# Designing a minibinder for SecB

The target is the protein-export protein SecB from Rhodospirillales.

Target sequence: MAEENKAGTAGSDQNQAQNQGEAGPALVVLHQFLKDFSFENPLGADTPQGMTEAPTGMIRVDVKVKPLTPPDIEVTLFLSVDAKIGEKSVYLVECEYSGSFRLGRVPQEHVLPLVMIEAPRLLFPFARQFISNAVQAGGFPPLLINPIDFVALYRDKREELLKQAEAQKAAQGAATIGNA

Starting minibinder: MSREERRRLRRLAEMYAERYYRARDMYEAIEASGDDSEASREAIEELEKMMNILFMLMIMANLLQ

Modelled complex:
């Protein structure tokens, strides 16, 4: 019986669904803000009028996480669109949209899904609207980015971080041998 | 490369999380006690520093998994 962590009234763990004061939300949005934004129209005045072919966009997505004063974190969603007709870029747009979040008391295995999947998912609609507005202001049909699979994004980022760690470890080993 | 290194990172993340929540529980217990002695203020200061470090390590270990 694990009673050492209760001081006075034990907020019973078995009744967490009914105790709204004790079972706070797993993730609370504290503040949201546009961190950085750019839009470029390389063609300028040469942009075709009455363009009927929709541009094909290459979309890049990244998520960065920065611990703040506990239990708070900053999550930044990066979106980039390089829109082309054929091989020619017709606009480039980049958005960094951030939020500060309060992480509730959760099992350790829930931390990563909350931070890398749920938080960016909450930020995404706002970021895509900034992009849509800028594309329209650039004289193009509005671009509304389809929902992003943040689960897949997280898996790809984790694999890349592991590869970087392996490469750095190998380079450090090679440098040590070379210095001997 | 390895699956072994990923398992180590997972165990580290679990360890940092456990220590973070233990420190947080102690911090909250002192605050709830209402004790404002010099010893309690010093303990709160040390717990805050420890919580900051453990929280950062917990997040970083999770991101690398």
């Amino acid at each position: 019986m694990a009673e050492e962590n209760k001081a006075g009234t034990a907020g019973s763990d078995q009744n967490q669904a009914q105790n709204q004061g004790e079972a706070g939300p797993a993730l609370v949005v504290l503040h949201q803000f546009l961190k950085d934004f750019s839009f470029e129209n390389p063609l300028g005045a040469d942009t075709p009028q009455g363009m009927t072919e929709a541009p094909t966009g290459m979309i890049r997505v990244d998520v960065k996480v920065k611990p703040l004063t506990p239990p708070d974190i900053e999550v930044t969603l990066f979106l980039s669109v390089d829109a082309k007709i054929g091989e020619k870029s017709v606009y480039l747009v980049e958005c960094e949209y951030s939020g500060s979040f309060r992480l509730g008391r959760v099992p350790q295995e829930h931390v990563l899904p909350l931070v890398m999947i749920e938080a960016p998912r909450l930020l995404f609609p706002f970021a895509r609207q900034f992009i849509s507005n800028a594309v329209q202001a650039g004289g193009f049909p509005p671009l509304l980015i389809n929902p992003i699979d943040f689960v897949a994004l997280y898996r790809d980022k984790r694999e890349e971080l592991l590869k970087q760690a392996e490469a750095q470890k190998a380079a450090q080993g090679a440098a040590t041998i070379g210095n001997a | 490369m390895s699956r072994e290194e990923r398992r180590r990172l997972r165990r580290l993340a679990e360890m940092y999380a456990e220590r973070y929540y233990r420190a947080r529980d102690m911090y909250e217990a002192i605050e709830a006690s209402g004790d404002d002695s010099e010893a309690s203020r010093e303990a709160i200061e040390e717990l805050e520093k420890m919580m900051n470090i453990l929280f950062m390590l917990m997040i970083m270990a999770n991101l690398l998994q």

All structures here are computed rather than measured, as is every verdict on whether a substitution strengthens, weakens or preserves binding.

## R24L + I59M + N62R

What happens when both binder helices change at once? This variant is predicted to bind more tightly and becomes the current lead. Binder Leu24 rests against target Pro71 and Arg105, which the arginine only grazed. Met59 trades the isoleucine's contact with target Pro67 for the hydrophobic Val65 and Leu112. Arg62 keeps the asparagine's hydrogen bond to target Gln108 and reaches Glu109 and Leu112. The pose also shifts, pairing binder Glu28 with target Arg105, so no single substitution can take the credit.

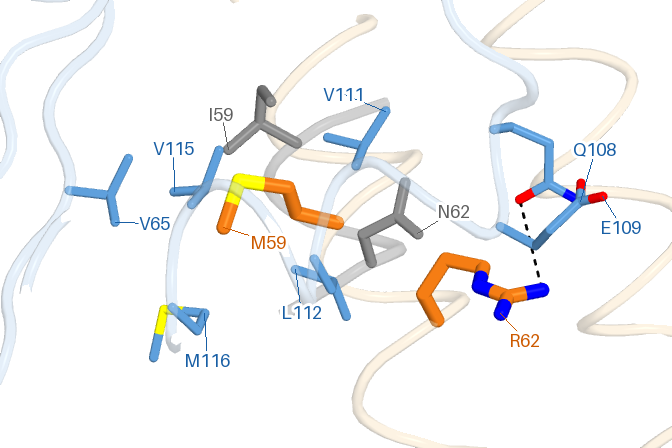
N62R and I59M near target Val65, Gln108, Glu109 and Leu112, with old side chains gray, new ones orange and target residues blue. In every panel, a dashed line is a polar contact in that particular model; a bond that most other predictions lack is treated as absent in the text.

## M51Y

How does an aromatic ring fare in the second helix? The predicted effect is strongly negative. Binder Met51 lies against target Pro70, whereas the tyrosine variant has no reliable pose. A rigid ring may fit this loop less readily than flexible methionine.

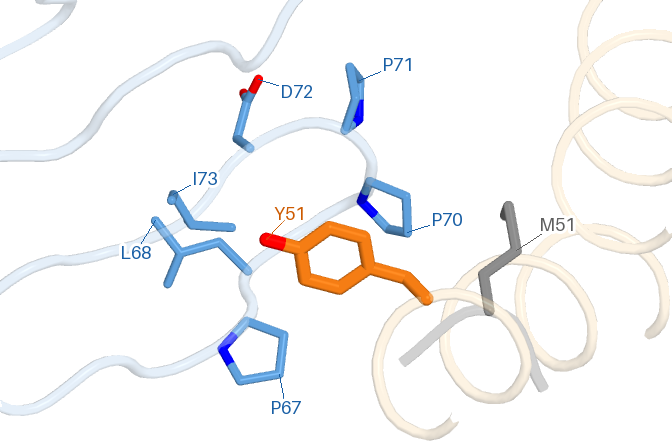
M51Y, overlaid on the earlier pose, near target Pro67, Pro70 and Pro71.

## E48N + L63M

What about two modest changes along that helix? They are expected to enhance affinity, and both enter the current lead. Binder Asn48 meets target Pro70 as the glutamate did, without the charge. Met63 retains the leucine's contacts with target Leu112, Tyr154, Arg158 and Leu161, adding Lys157 and a backbone hydrogen bond to Arg158. Its longer reach plausibly suits this helical patch, though it is not tested alone.

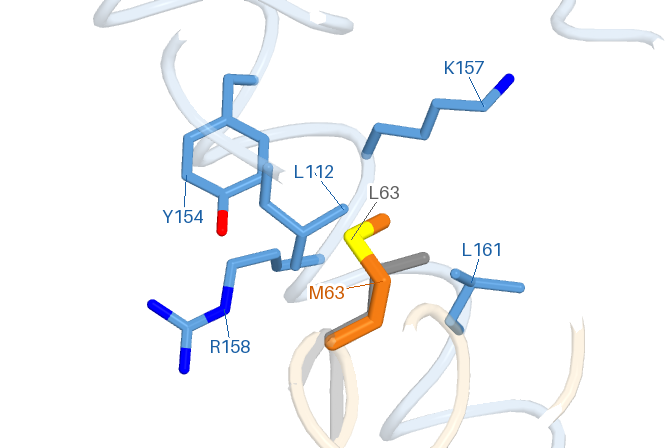
L63M among target Leu112, Tyr154, Lys157, Arg158 and Leu161.

## E14K + N48Y

And a charge reversal paired with a larger side chain? This variant is predicted to bind much more weakly. Binder position 14 only brushes target Gln108 either way, while Tyr48 extends the asparagine's Pro70 contact to target Leu68 and Thr69. The added contacts do not explain the loss.

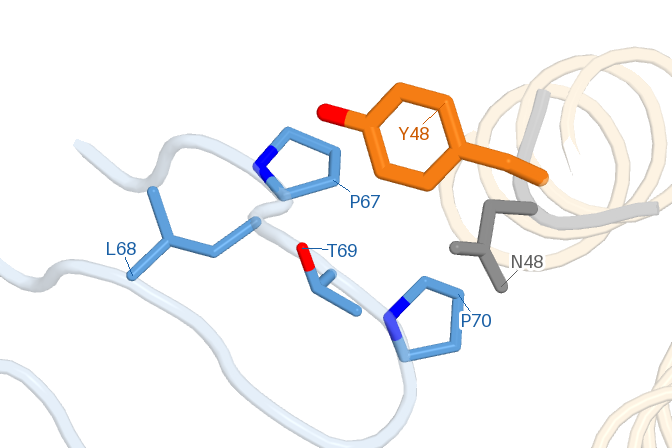
N48Y beside target Leu68, Thr69 and Pro70.

## Y21F + L24F

What do two phenylalanines do in the first helix? They are expected to reduce affinity sharply, and no dependable pose emerges. Binder Tyr21 and Leu24 both lie against target Arg105 in the current lead. Losing the hydroxyl or crowding that loop could be responsible.

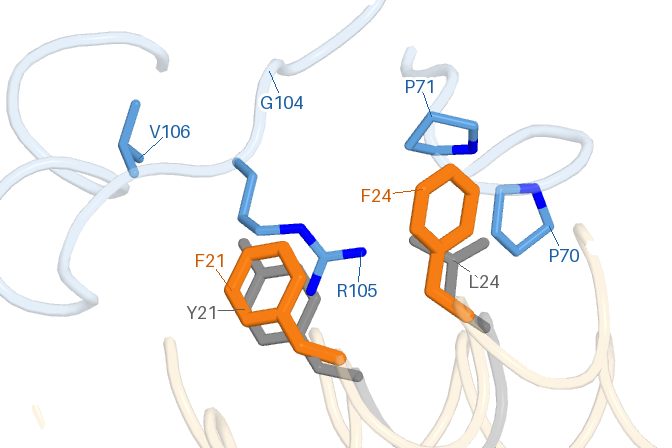
Y21F and L24F near target Pro71, Gly104, Arg105 and Val106.

## A17R + M59D + M63L

How do two new charges and a return to leucine work out? The predicted effect is heavily negative, with the pose unresolved. In the current lead, binder Ala17 sits against target Gln108, and Met59 against Val65 and Leu112. Arginine may need too much room, and aspartate would put charge on a hydrophobic surface. Leu63 supported a pose earlier, making it a less likely sole cause.

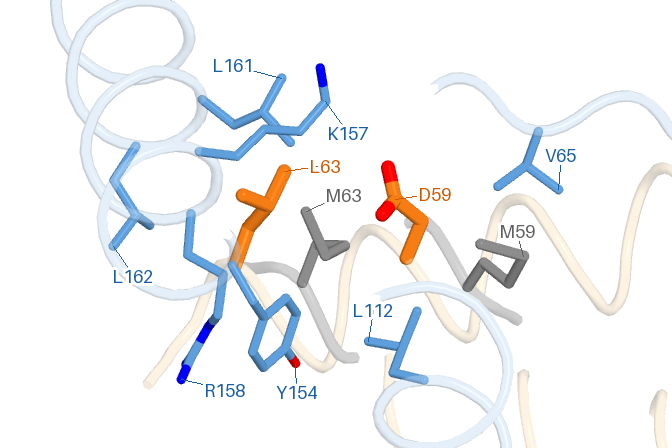
M59D and M63L, overlaid on the earlier pose, near target Val65, Leu112 and Tyr154.

## Y21A + F55L + L64G

What if three side chains shrink? Predicted binding is far weaker, and the binder cannot be placed with confidence. Binder Tyr21 had covered target Arg105, Phe55 had met Ile73, Leu103 and Val111, and Leu64 had touched Leu161 and Leu162. Trimming them probably sacrifices packing across the interface.

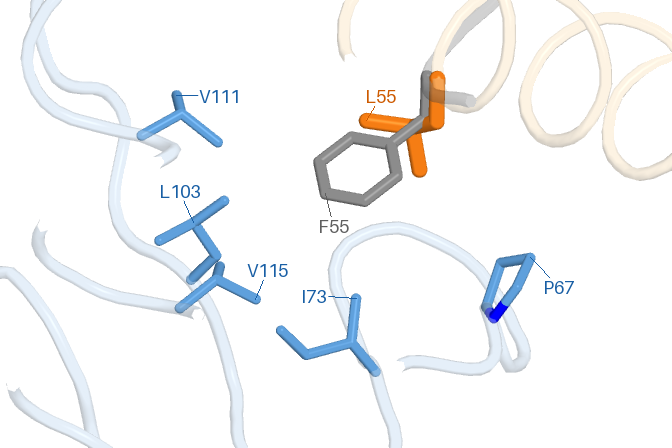
F55L, overlaid on the earlier pose, near target Ile73, Leu103 and Val111.

## Y27F + M51V

What follows from removing a hydroxyl and shortening a methionine? Affinity is expected to fall steeply, and the pose is uncertain. In the current lead, binder Tyr27 touches target Thr69 and Met51 touches Pro70. Valine, like tyrosine before it, lacks methionine's flexibility, but Phe27 could also be at fault.

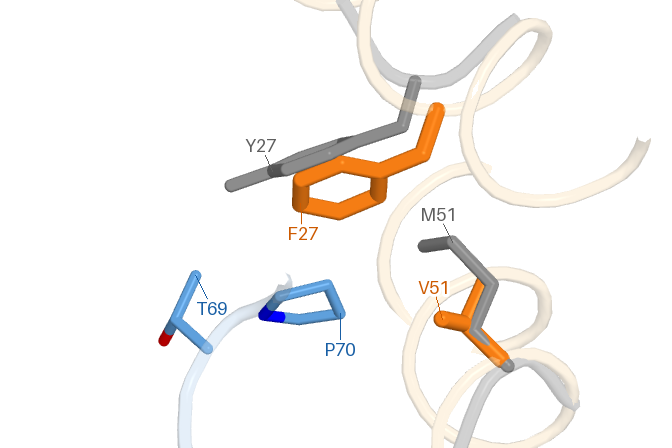
Y27F and M51V beside target Thr69 and Pro70.

## E28D

How does one carbon less in an acidic side chain play out? The predicted effect is severely negative, leaving no trustworthy pose. Binder Glu28 forms a salt bridge with target Arg105. Aspartate keeps the charge, so its shorter reach or poorer helix propensity may be the problem.

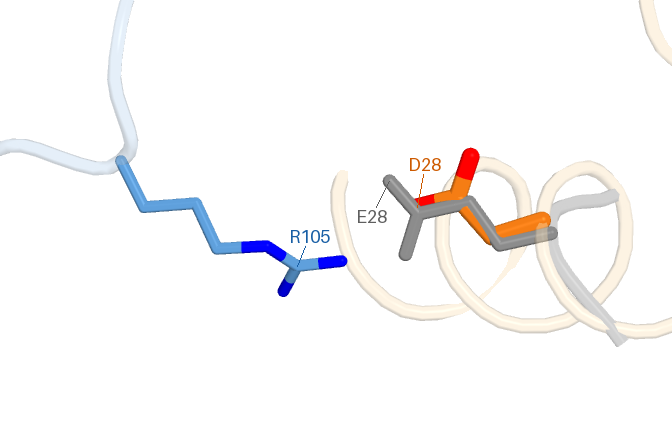
E28D, overlaid on the earlier pose, beside target Arg105.

## Y27K

What does lysine do in place of a first-helix tyrosine? This variant is predicted to bind much more tightly and becomes the current lead. Binder Tyr27 leaned on target Thr69, whereas Lys27 hydrogen-bonds to the backbone of Pro70. A flexible amine plausibly suits an exposed loop carbonyl better than a ring does. Binder Asn52 also gains contact with Pro70, while Leu24 leaves Pro71.

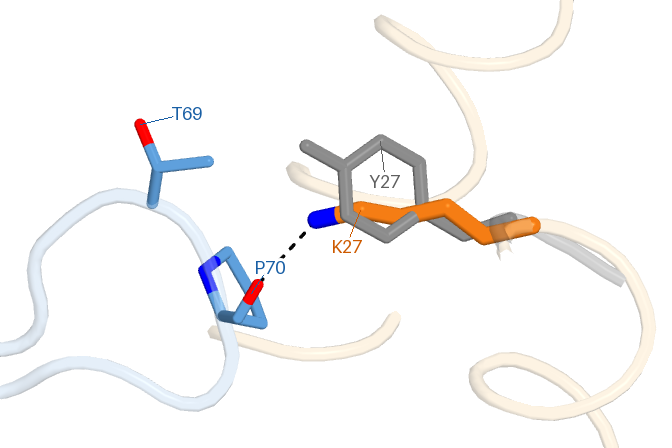
Y27K beside target Thr69 and Pro70.

## R10E + Q65M

What comes of changes toward both ends of the binder? The predicted effect is positive, and both are carried into the current lead. Binder Arg10 and Gln65 hardly touched the target. Glu10 now hydrogen-bonds to target Gln108, despite the like charge of nearby Glu109, and Met65 makes a backbone hydrogen bond to Arg158. Either bond could contribute.

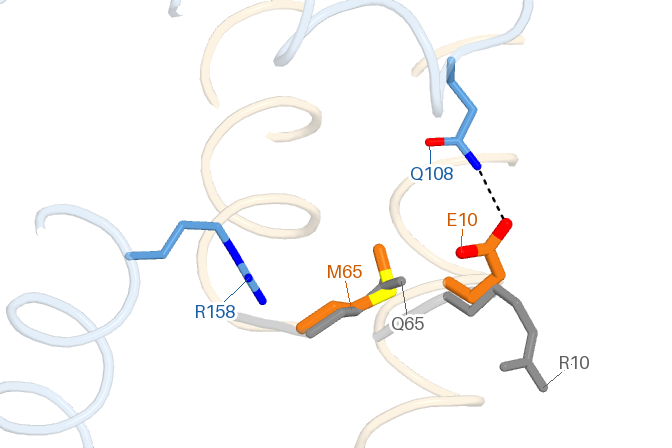
R10E and Q65M with target Gln108 and Arg158.

## E14Q + R62P

How about a neutral amide plus a proline? The pair is expected to reduce affinity greatly. Binder position 14 stays marginal, but Pro62 loses the arginine's hydrogen bond to target Gln108 and its packing against Glu109 and Leu112. Binder Glu10 loses its bond to Gln108 too. Proline, which also disrupts helices, is the likelier cause.

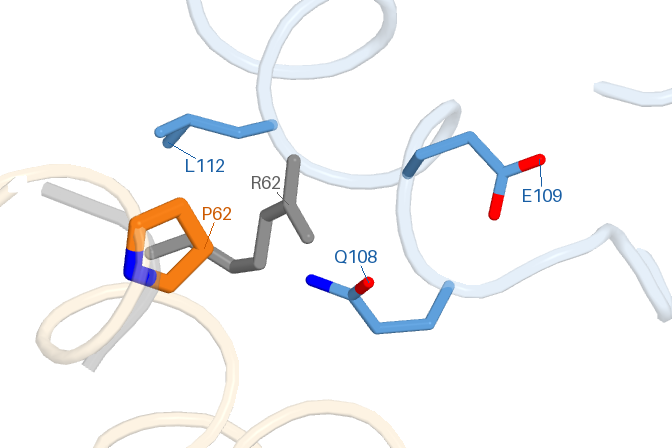
R62P near target Gln108, Glu109 and Leu112.

## N48Y + M63Y

What do two tyrosines do in the second helix? The variant is predicted to bind far more weakly, in a different pose. Binder position 48 leaves target Pro70 and merely grazes Lys35. Tyr63 abandons the methionine's patch around target Tyr154 for Gln108, Glu109 and Val111. The ring may be too bulky for that patch, although Tyr48 also features in an earlier loss.

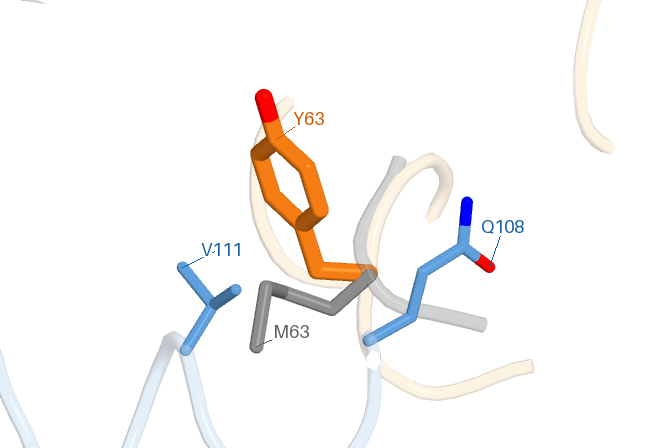
M63Y near target Gln108 and Val111, with the old binder overlaid on the new pose.

## Y20E + E28P

What if the first helix takes a glutamate and a proline? A large drop in affinity is predicted, with no settled pose. The substitutions remove the binder's Tyr20 ring from target Pro70 and the Glu28 carboxylate that pairs with Arg105. Proline may also distort the helix.

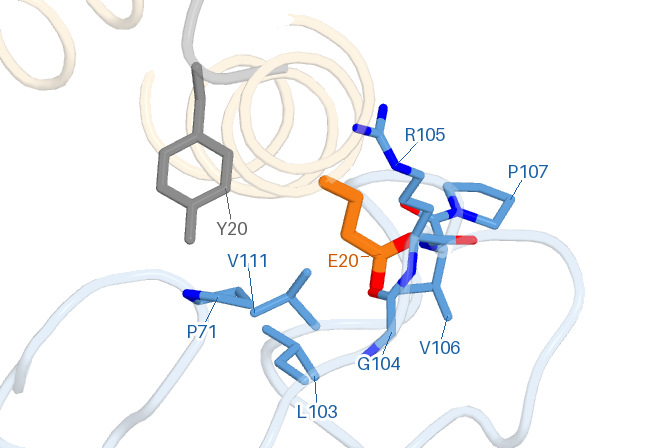
Y20E, overlaid on the earlier pose, near target Pro71, Leu103 and Arg105.

## M1F + M58F + M65L

What happens when three methionines become other hydrophobic residues? Predicted binding is essentially unchanged, so the current lead stays. Binder Phe1 packs against target Leu162 and Ala165 and makes a backbone hydrogen bond to Glu166, where methionine only skimmed Leu162. Phe58 keeps the contacts with target Gln108 and Val111, and Leu65 keeps the backbone bond to Arg158. Binder Glu10 and Ala17 lose their hold on Gln108, perhaps offsetting the gains.

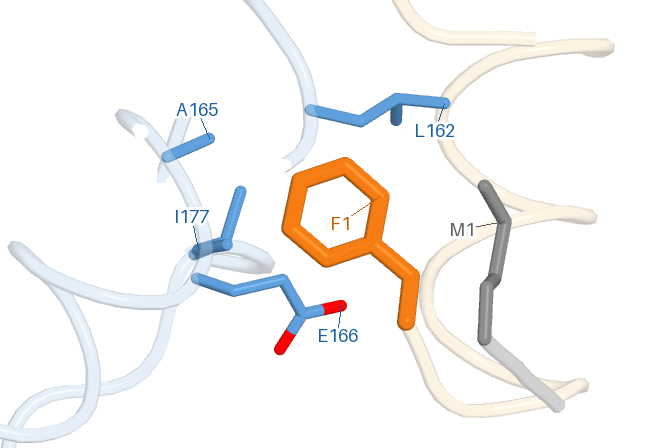
M1F near target Leu162, Ala165 and Glu166.

## E5V + L24K + L64F

How does the binder respond to dropping an acid and adding a base and a ring? The predicted effect is strongly negative, and no convincing pose remains. Binder Val5 cannot reproduce the glutamate's salt bridge to target Lys169. Lys24 replaces leucine with a positive charge beside target Arg105, and Phe64 may crowd Leu162. Their shares cannot be separated.

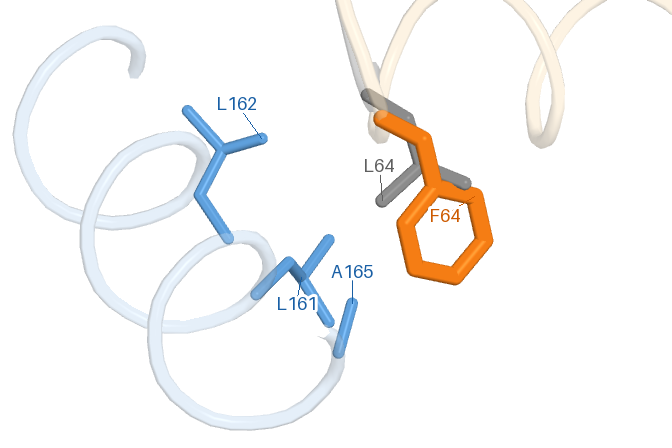
L64F, overlaid on the earlier pose, near target Leu161, Leu162 and Ala165.

## What SecB asks of a binder

The best design carries R10E + R24L + Y27K + E48N + I59M + N62R + L63M + Q65M. It has a confidently modelled interface and is predicted to bind far more tightly than the starting design.

Final sequence: MSREERRRLERLAEMYAERYYRALDMKEAIEASGDDSEASREAIEELNKMMNILFMLMMMARMLM

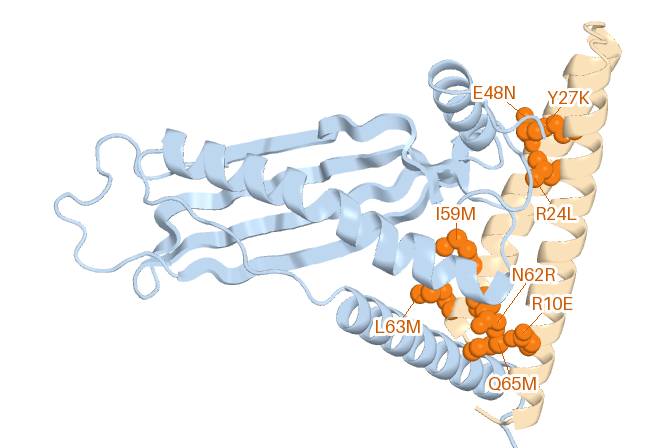
The final complex, with the target pale blue, the binder pale orange and side chains that differ from the start as orange spheres.

At the target's Pro70 loop, the predictions favor a flexible hydrogen-bond donor, binder Lys27, and packing from Tyr20, Met51 and the small amides Asn48 and Asn52. Around target Arg105, they favor Tyr21 and Leu24 for packing and Asp25 and Glu28 for salt bridges. Single substitutions give the clearest evidence, supporting Lys27, Glu28 and Met51.

On the target's hydrophobic surfaces, the favored binder residues are Phe55 against Ile73, Leu103 and Val111, Met59 against Val65 and Leu112, Met63 near Tyr154 and Leu161, and Leu64 against Leu162. Binder Glu10 and Arg62 supply hydrogen bonds to target Gln108, and Glu5 pairs with Lys169. Binder positions 1, 58 and 65 appear tolerant of other hydrophobic side chains.

The predictions argue against shortening binder Glu28 or placing tyrosine at 51. With less certainty, since these changes come in combinations, they also disfavor tyrosine at 48 or 63, charge at 59, prolines in the helices and smaller side chains at the main packing positions.